A phenylalanine on a short loop between helices sits at the centre of this site, on the antitoxin Xre-like helix-turn-helix domain-containing protein from Aeromonas. The binder is a nanobody, numbered sequentially along its chain. Everything here is computational: the structures are models, and each outcome comes from a prediction rather than an assay.

Target: MAATASLPRQQPAVDPSKALPVVFRILDKWQCSTDEQLRLLGITSRSTLNKYKEASGGIRLSADLQERMSYLLNIHKSLRLLFSLDESIYGWVRKPNSHPFFAGRSAMEVMQGGRVADLYEVATRLHAWRGEMA

Starting nanobody: EVQLVESGGGLVQPGGSLRLSCAASGFTIRNYIMAWFRQAPGKEREFVAESANRFAINYGASVVGRFTMSRDDSKNTVYLQMNSLRAEDTAVYYCAALPPKYVGGPFQYWGQGTLVTVSS

Computed backbone of the complex, before any changes:
Amino acid sequence: MAATASLPRQQPAVDPSKALPVVFRILDKWQCSTDEQLRLLGITSRSTLNKYKEASGGIRLSADLQERMSYLLNIHKSLRLLFSLDESIYGWVRKPNSHPFFAGRSAMEVMQGGRVADLYEVATRLHAWRGEMA
Amino acid sequence: EVQLVESGGGLVQPGGSLRLSCAASGFTIRNYIMAWFRQAPGKEREFVAESANRFAINYGASVVGRFTMSRDDSKNTVYLQMNSLRAEDTAVYYCAALPPKYVGGPFQYWGQGTLVTVSS
Repeated sequence: MAATASLPRQQPAVDPSKALPVVFRILDKWQCSTDEQLRLLGITSRSTLNKYKEASGGIRLSADLQERMSYLLNIHKSLRLLFSLDESIYGWVRKPNSHPFFAGRSAMEVMQGGRVADLYEVATRLHAWRGEMA
Repeated sequence: EVQLVESGGGLVQPGGSLRLSCAASGFTIRNYIMAWFRQAPGKEREFVAESANRFAINYGASVVGRFTMSRDDSKNTVYLQMNSLRAEDTAVYYCAALPPKYVGGPFQYWGQGTLVTVSS
């Protein structure tokens, strides 16, 4: 099985800002509004967000943003391992979920809480579901 | 030999409910992505639901909120509970399976289908 070009490679990063295009591609496929992107990334202004969208590397990123990006990448990786259809891989985050942690909320609703911990909670639960399957 | 056998289809009035079953043999569903698809006459096959396990489930937009997929690994069976049925739900419903090593590719195994007709 060949790795797809759209998946982030899990190798040591010399420059973590090089993951920005991949992260924004994921958020675009999740149909995130500007406000949703700001909350997911912990960014307070549209001008900063636009700067990061235009970057091709060479930008200093806060530790908070790097951690958020890591969880978003891990969430995407987990979804690609748990589902076979693009509709599921990119649509699941918006579907209401009856699992006790989500309690009727979608993963996107949880992640719009704005904290790094909100992303962590979604990422770790999806990761655990991979272990039950694999 | 891998087999998937759907059952539970039939004639139902609009607003009614049906429960479909898909019994699997020749493999253990626990490690498989299981799915439901449907095909109305003259139309392309449509995704209904897929499930990697009891937590990782997704639904097609046309059925979300009305249909519930579940799995019983001990009986090697998946189910589709269909509520609030509408005329546009009329179709042959197919169970499908995808082995873990082929995730990312097309579903490998398909049942023969069970007919659901929603009509007054």

That phenylalanine is the target's F83, followed in the loop by S84 and L85. In the starting model, the binder's I33, E50, A56 and N58 surround it, and E50 hydrogen-bonds to the loop. The binder's F55 lies against the target's H99, W129 and E132, while framework residues F37 and F47 meet L85.

One would expect the N58Y+P99S variant to bind much more weakly than the starting design. In CDR2, N58 touches the target's F83 and hydrogen-bonds to S88 and K95, whereas P99 in CDR3 has no steady contact. The variant has no reliable pose, and this design alone cannot tell us which edit is responsible.

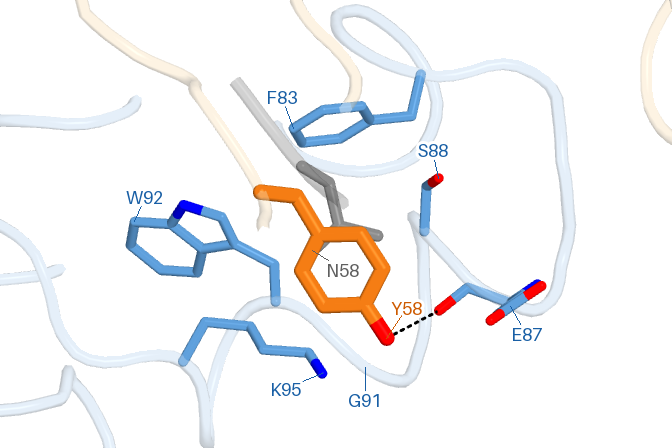
N58Y beside target F83, E87, S88, G91, W92 and K95, with the old side chain gray, the new one orange and target residues blue. These views use one predicted model apiece and draw its polar contacts as dashes; the text counts only contacts that most of the models share.

Predicted affinity after N31Y+N58Y: improved over the starting design. In CDR1, N31 only grazes the target's M133, while Y31 rests on M133 and A134. Y58 gives up the asparagine's hydrogen bonds but spreads across the target's F83, E87, S88, G91 and W92. Glycine leaves room on a helix surface, which plausibly suits a flat ring. The edits share the credit, and both go forward in the best design so far.

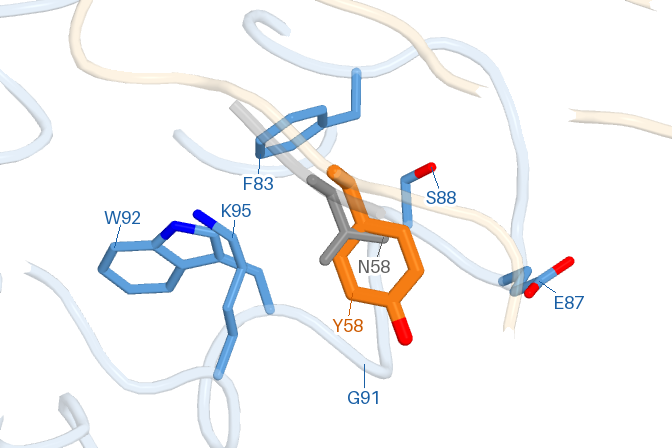
N58Y with target F83, E87, S88, G91, W92 and K95.

Carrying P99S, the binder is probably far weaker than the best design so far. No dependable pose emerges, although the proline has no steady target contact to lose. Proline restricts the backbone, so it may hold CDR3 in a useful shape. This edit could also account for the first design's result.

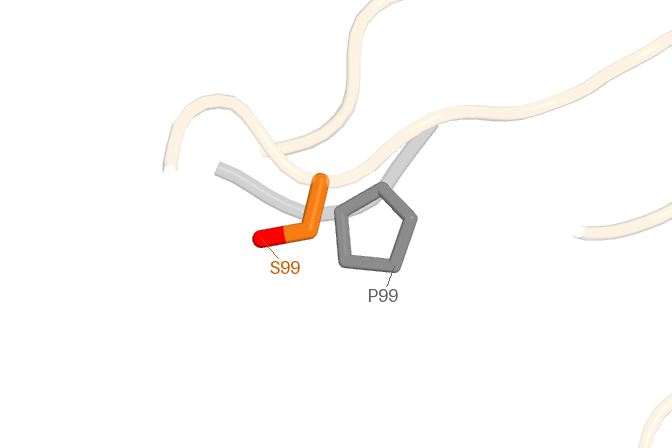
P99S laid onto the earlier pose, with no target residue close enough to draw.

The Y31W variant should bind about as tightly as the best design so far. Tryptophan keeps the tyrosine's contacts with target M133 and A134 and also reaches E132. The extra surface seems to buy nothing at this edge of the site, so Y31 stays.

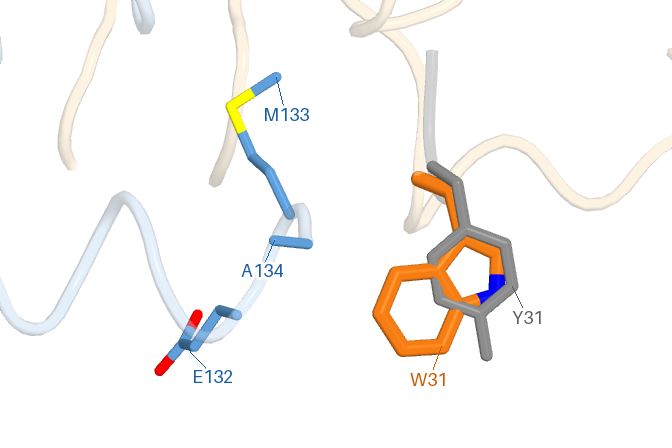
Y31W with target E132, M133 and A134.

Modelled affinity after Y102R: improved. Neither tyrosine nor arginine at this CDR3 position touches the target consistently, so the contacts do not explain the gain. An effect on loop shape or overall charge is possible, but that is a guess. R102 joins the best design so far.

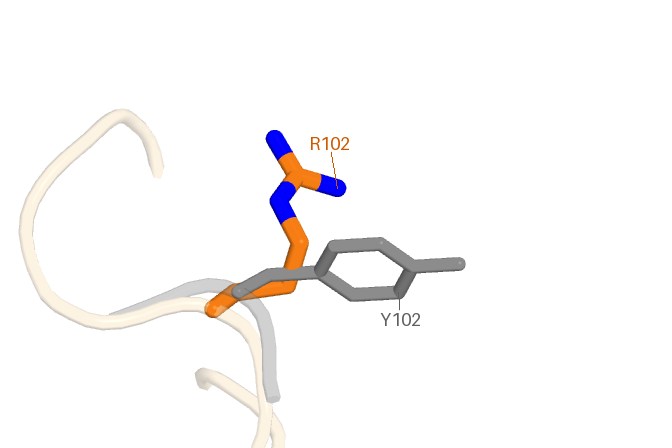
Y102R, with no target residue near enough to show.

With K101A, the binder is predicted to be weaker than the best design so far. This CDR3 position has no steady contact before or after, but things change elsewhere. The binder's E50 gains a hydrogen bond to target S84, while I33 leaves M133, and the backbones of F55 and G105 lose hydrogen bonds to N97 and S84. The lysine may help indirectly, and it is kept.

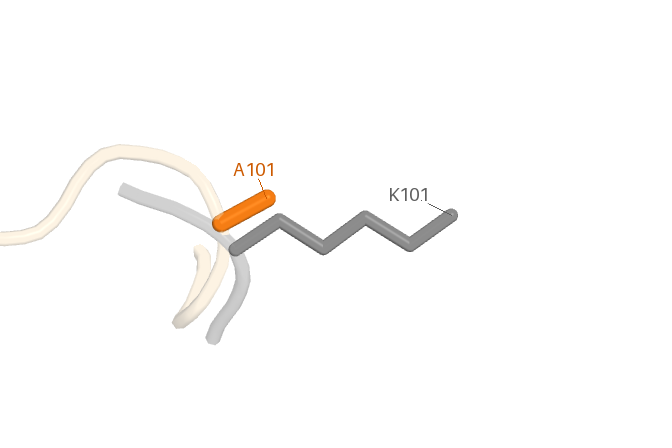
K101A, with no target residue within drawing distance.

One would expect E50Y+L98Q to bind far more weakly than the best design so far. E50, in CDR2, hydrogen-bonds to the backbone of target S84 and L85 and to S88, while the binder's L98 in CDR3 only brushes S84. A carboxylate is well suited to gathering backbone amides and hydroxyls, and a bulky tyrosine is unlikely to copy that. This makes E50Y the likelier cause, but the edits come together and leave no trustworthy pose to inspect.

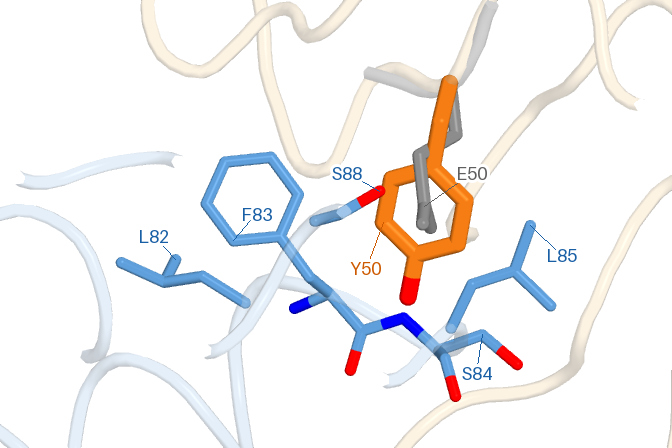
E50Y laid onto the earlier pose, with target L82, F83, S84, L85 and S88.

Computed affinity after Y58S: reduced. Serine hydrogen-bonds to target S88 and K95, much as the original asparagine does, but loses the ring's contacts with E87, G91 and W92. The binder's N53 regains a hydrogen bond to the W129 backbone, while F55 loses its hold on N97 and P100. This single edit suggests that covering the helix is worth more than those polar bonds. Y58 stays.

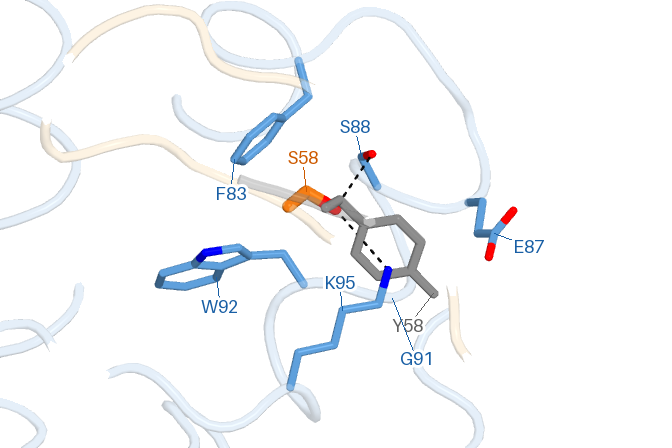
Y58S with target F83, E87, S88, G91, W92 and K95.

Carrying Y58L+F107D, the binder is probably much weaker than the best design so far. Leucine still meets target F83, S88, W92 and K95 but misses E87 and G91. In CDR3, F107 lies against target S84, and the aspartate replacing it makes no steady contact. Losing aromatic cover in two places could explain the drop, though the shares cannot be separated.

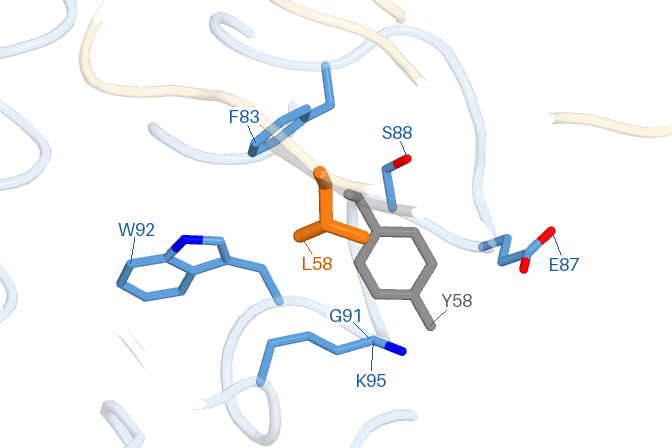
Y58L with target F83, E87, S88, G91, W92 and K95.

The F55K variant is expected to bind far more weakly than the best design so far. The F55 ring in CDR2 nestles against target H99, P100 and W129, and its backbone hydrogen-bonds to N97. The lysine variant cannot be placed with confidence. A flexible, charged chain is presumably a poor substitute in a patch lined with rings.

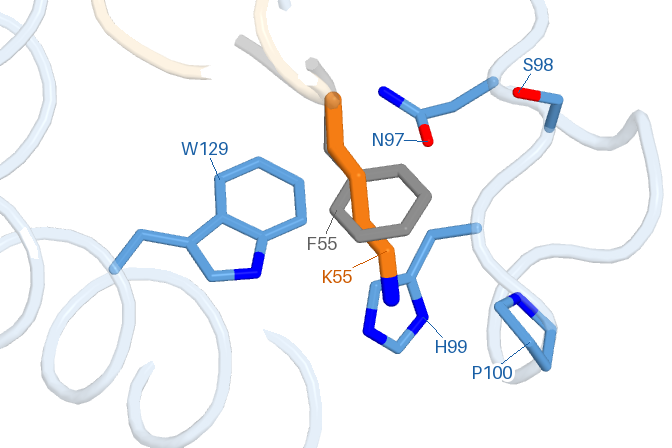
F55K laid onto the earlier pose, with target N97, S98, H99, P100 and W129.

Predicted affinity after Y59E: improved. Y59, in CDR2, hardly reaches target E87, whereas glutamate forms a salt bridge with K95. The binder's Y58 lets go of that lysine, and F37 and A56 lose touch with L85 and F83. In return, E50 hydrogen-bonds to S84, the A61 backbone bonds to E87, and F55 reaches S98. The new charge pair is the simplest explanation, and E59 becomes part of the best design so far.

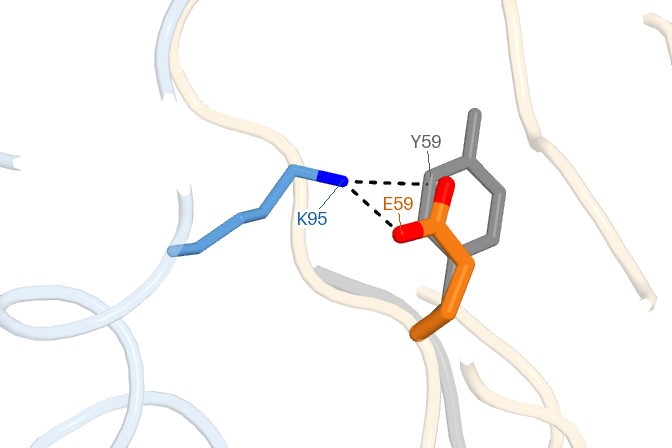
Y59E with target K95.

With A52W+K101W, the binder is likely to be far weaker than the best design so far. The small A52 of CDR2 fits against target L82 and M133, where tryptophan may simply lack room. However, K101 is already known to be sensitive despite having no steady contact. With no reliable pose, either edit or both could be responsible.

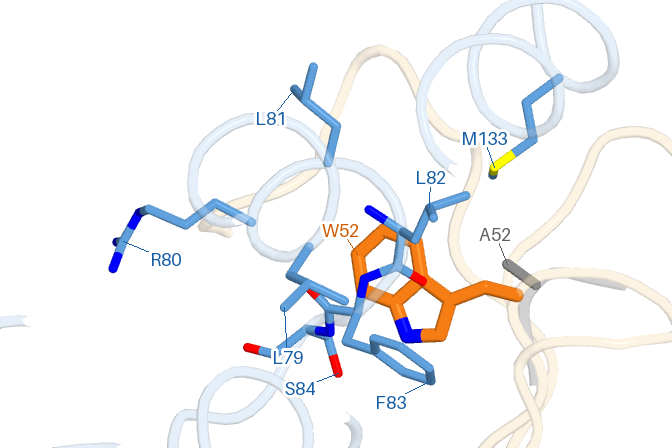
A52W laid onto the earlier pose, with target L79, R80, L81, L82, F83, S84 and M133.

One would expect Y58L+L98Y to bind much more weakly than the best design so far. This time L58 keeps target E87, S88, G91 and W92 but loses F83, which the binder's A56 picks up. The new Y98 settles against target S84. These modest changes do not readily explain so large a drop. Leucine may fit less well than a ring, or the tyrosine may disturb CDR3.

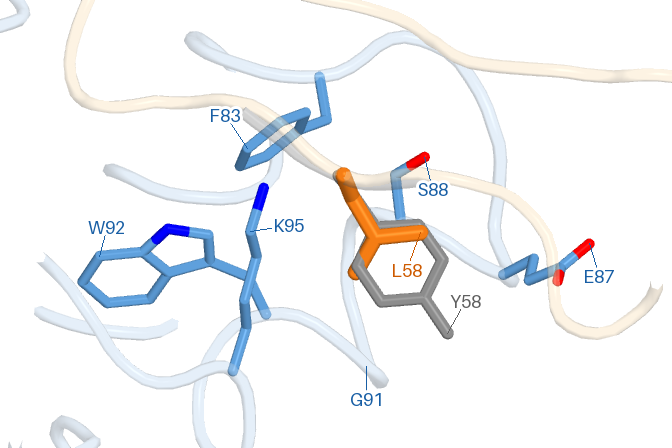
Y58L with target F83, E87, S88, G91, W92 and K95.

Modelled affinity after Y31H+N53K: about unchanged. H31 trades the tyrosine's packing against target M133 for a hydrogen bond to its backbone. In CDR2, N53 only skims target W129 and E132, while K53 lies along E132 and M133 without forming a salt bridge. This edge looks tolerant, though opposing effects could be cancelling. Neither edit is carried forward.

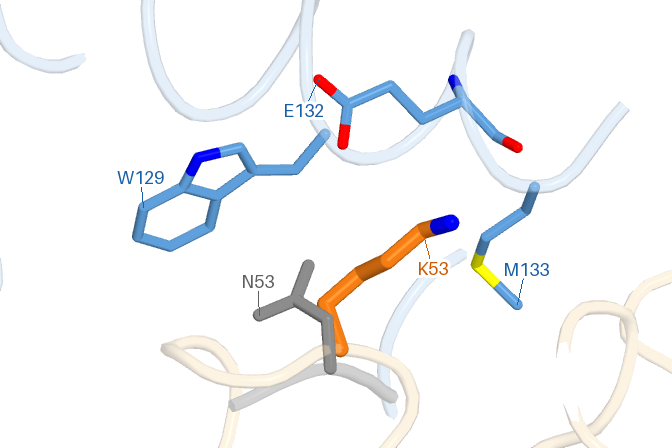
N53K with target W129, E132 and M133.

Carrying F55R, the binder is probably far weaker than the best design so far. Arginine keeps none of the phenylalanine's contacts with target N97, S98, H99, P100 and W129. The pose shifts, with the binder's I33 leaving L82 and E50 losing its contact with S84 and its hydrogen bond to S88. Together with F55K, this suggests that the ring anchors the whole arrangement and a positive side chain cannot take over.

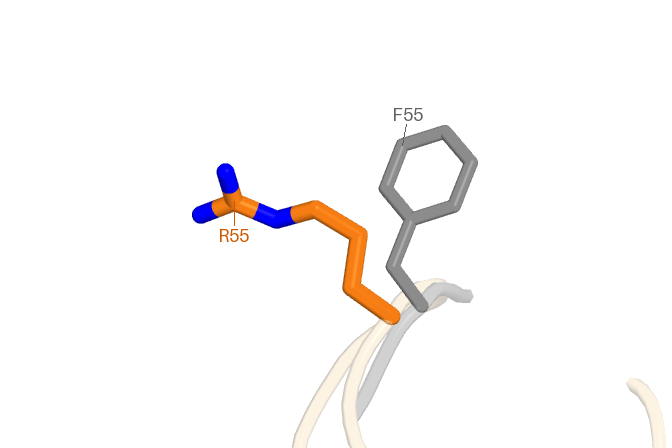
F55R with the old binder laid onto the new pose, and no target residue close enough to draw.

The E50S+I57V variant is predicted to bind far more weakly than the best design so far, and it has no dependable pose. Serine is uncharged and probably too short to reproduce E50's hydrogen bonds to target S84, L85 and S88. I57, also in CDR2, only grazes target F83, W92 and K95, so trimming it looks like the milder edit, although it is not tested alone.

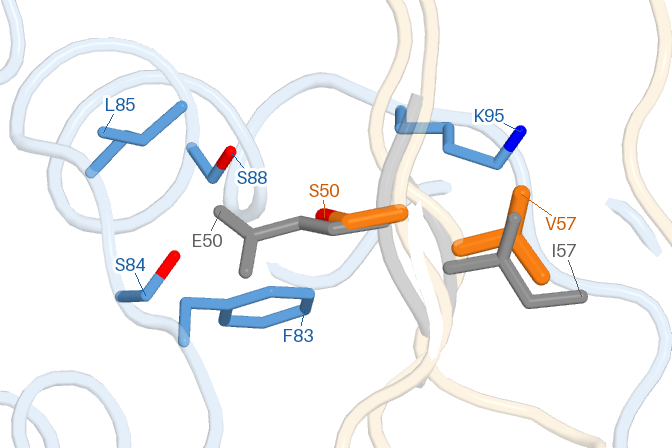
E50S and I57V laid onto the earlier pose, with target F83, S84, L85, S88 and K95.

Computed affinity after E50R+Y58W: greatly reduced. Arginine puts a hydrogen-bond donor where glutamate accepts bonds from the target's S84 and L85 backbone. Tryptophan puts a larger ring where Y58 already covers F83 and the helix around G91. No convincing pose results, so this design cannot say whether tryptophan alone would be tolerated.

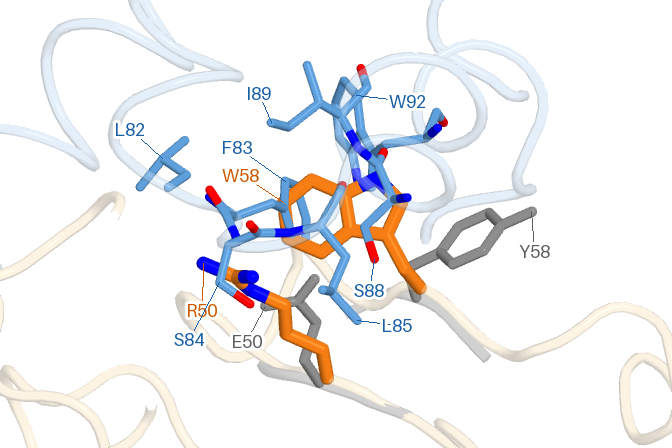
Y58W and E50R laid onto the earlier pose, with target L82, F83, S84, L85, S88, I89 and W92.

The best design overall is therefore N31Y+N58Y+Y59E+Y102R. It has a confidently modelled interface and is predicted to bind far better than the starting nanobody.

Final nanobody: EVQLVESGGGLVQPGGSLRLSCAASGFTIRYYIMAWFRQAPGKEREFVAESANRFAIYEGASVVGRFTMSRDDSKNTVYLQMNSLRAEDTAVYYCAALPPKRVGGPFQYWGQGTLVTVSS

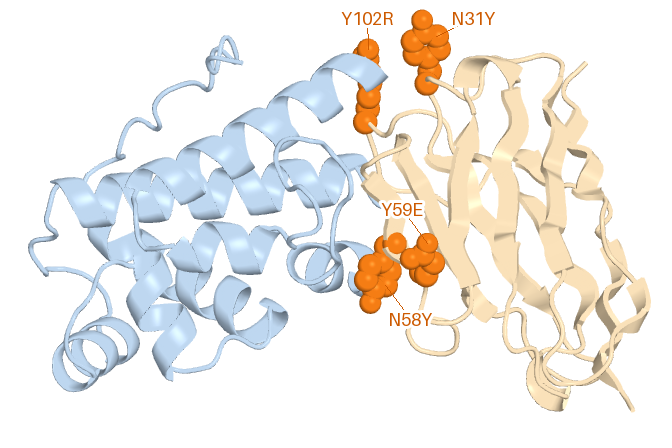
The final complex, with the target pale blue, the binder pale orange and side chains that differ from the start as orange spheres.

Against this target, the predictions favor an interface built mainly on CDR2. They favor phenylalanine at binder position 55 against target H99, P100 and W129, tyrosine at 58 across F83 and the helix from E87 to W92, and glutamate at 59 opposite K95. They also favor keeping E50 for the target's S84, L85 and S88, a small residue at 52 and F107 beside S84, although those positions are only ever changed alongside another edit. Position 31, by target M133, is more forgiving, with tyrosine and tryptophan faring alike.

The edits to avoid, by these predictions, are a positive charge at 55, a small polar residue at 58 and, less certainly, leucine at 58 or any replacement of E50. The models also prefer P99, K101 and R102 in the binder's CDR3, so a residue with no steady target contact should not be assumed free to change.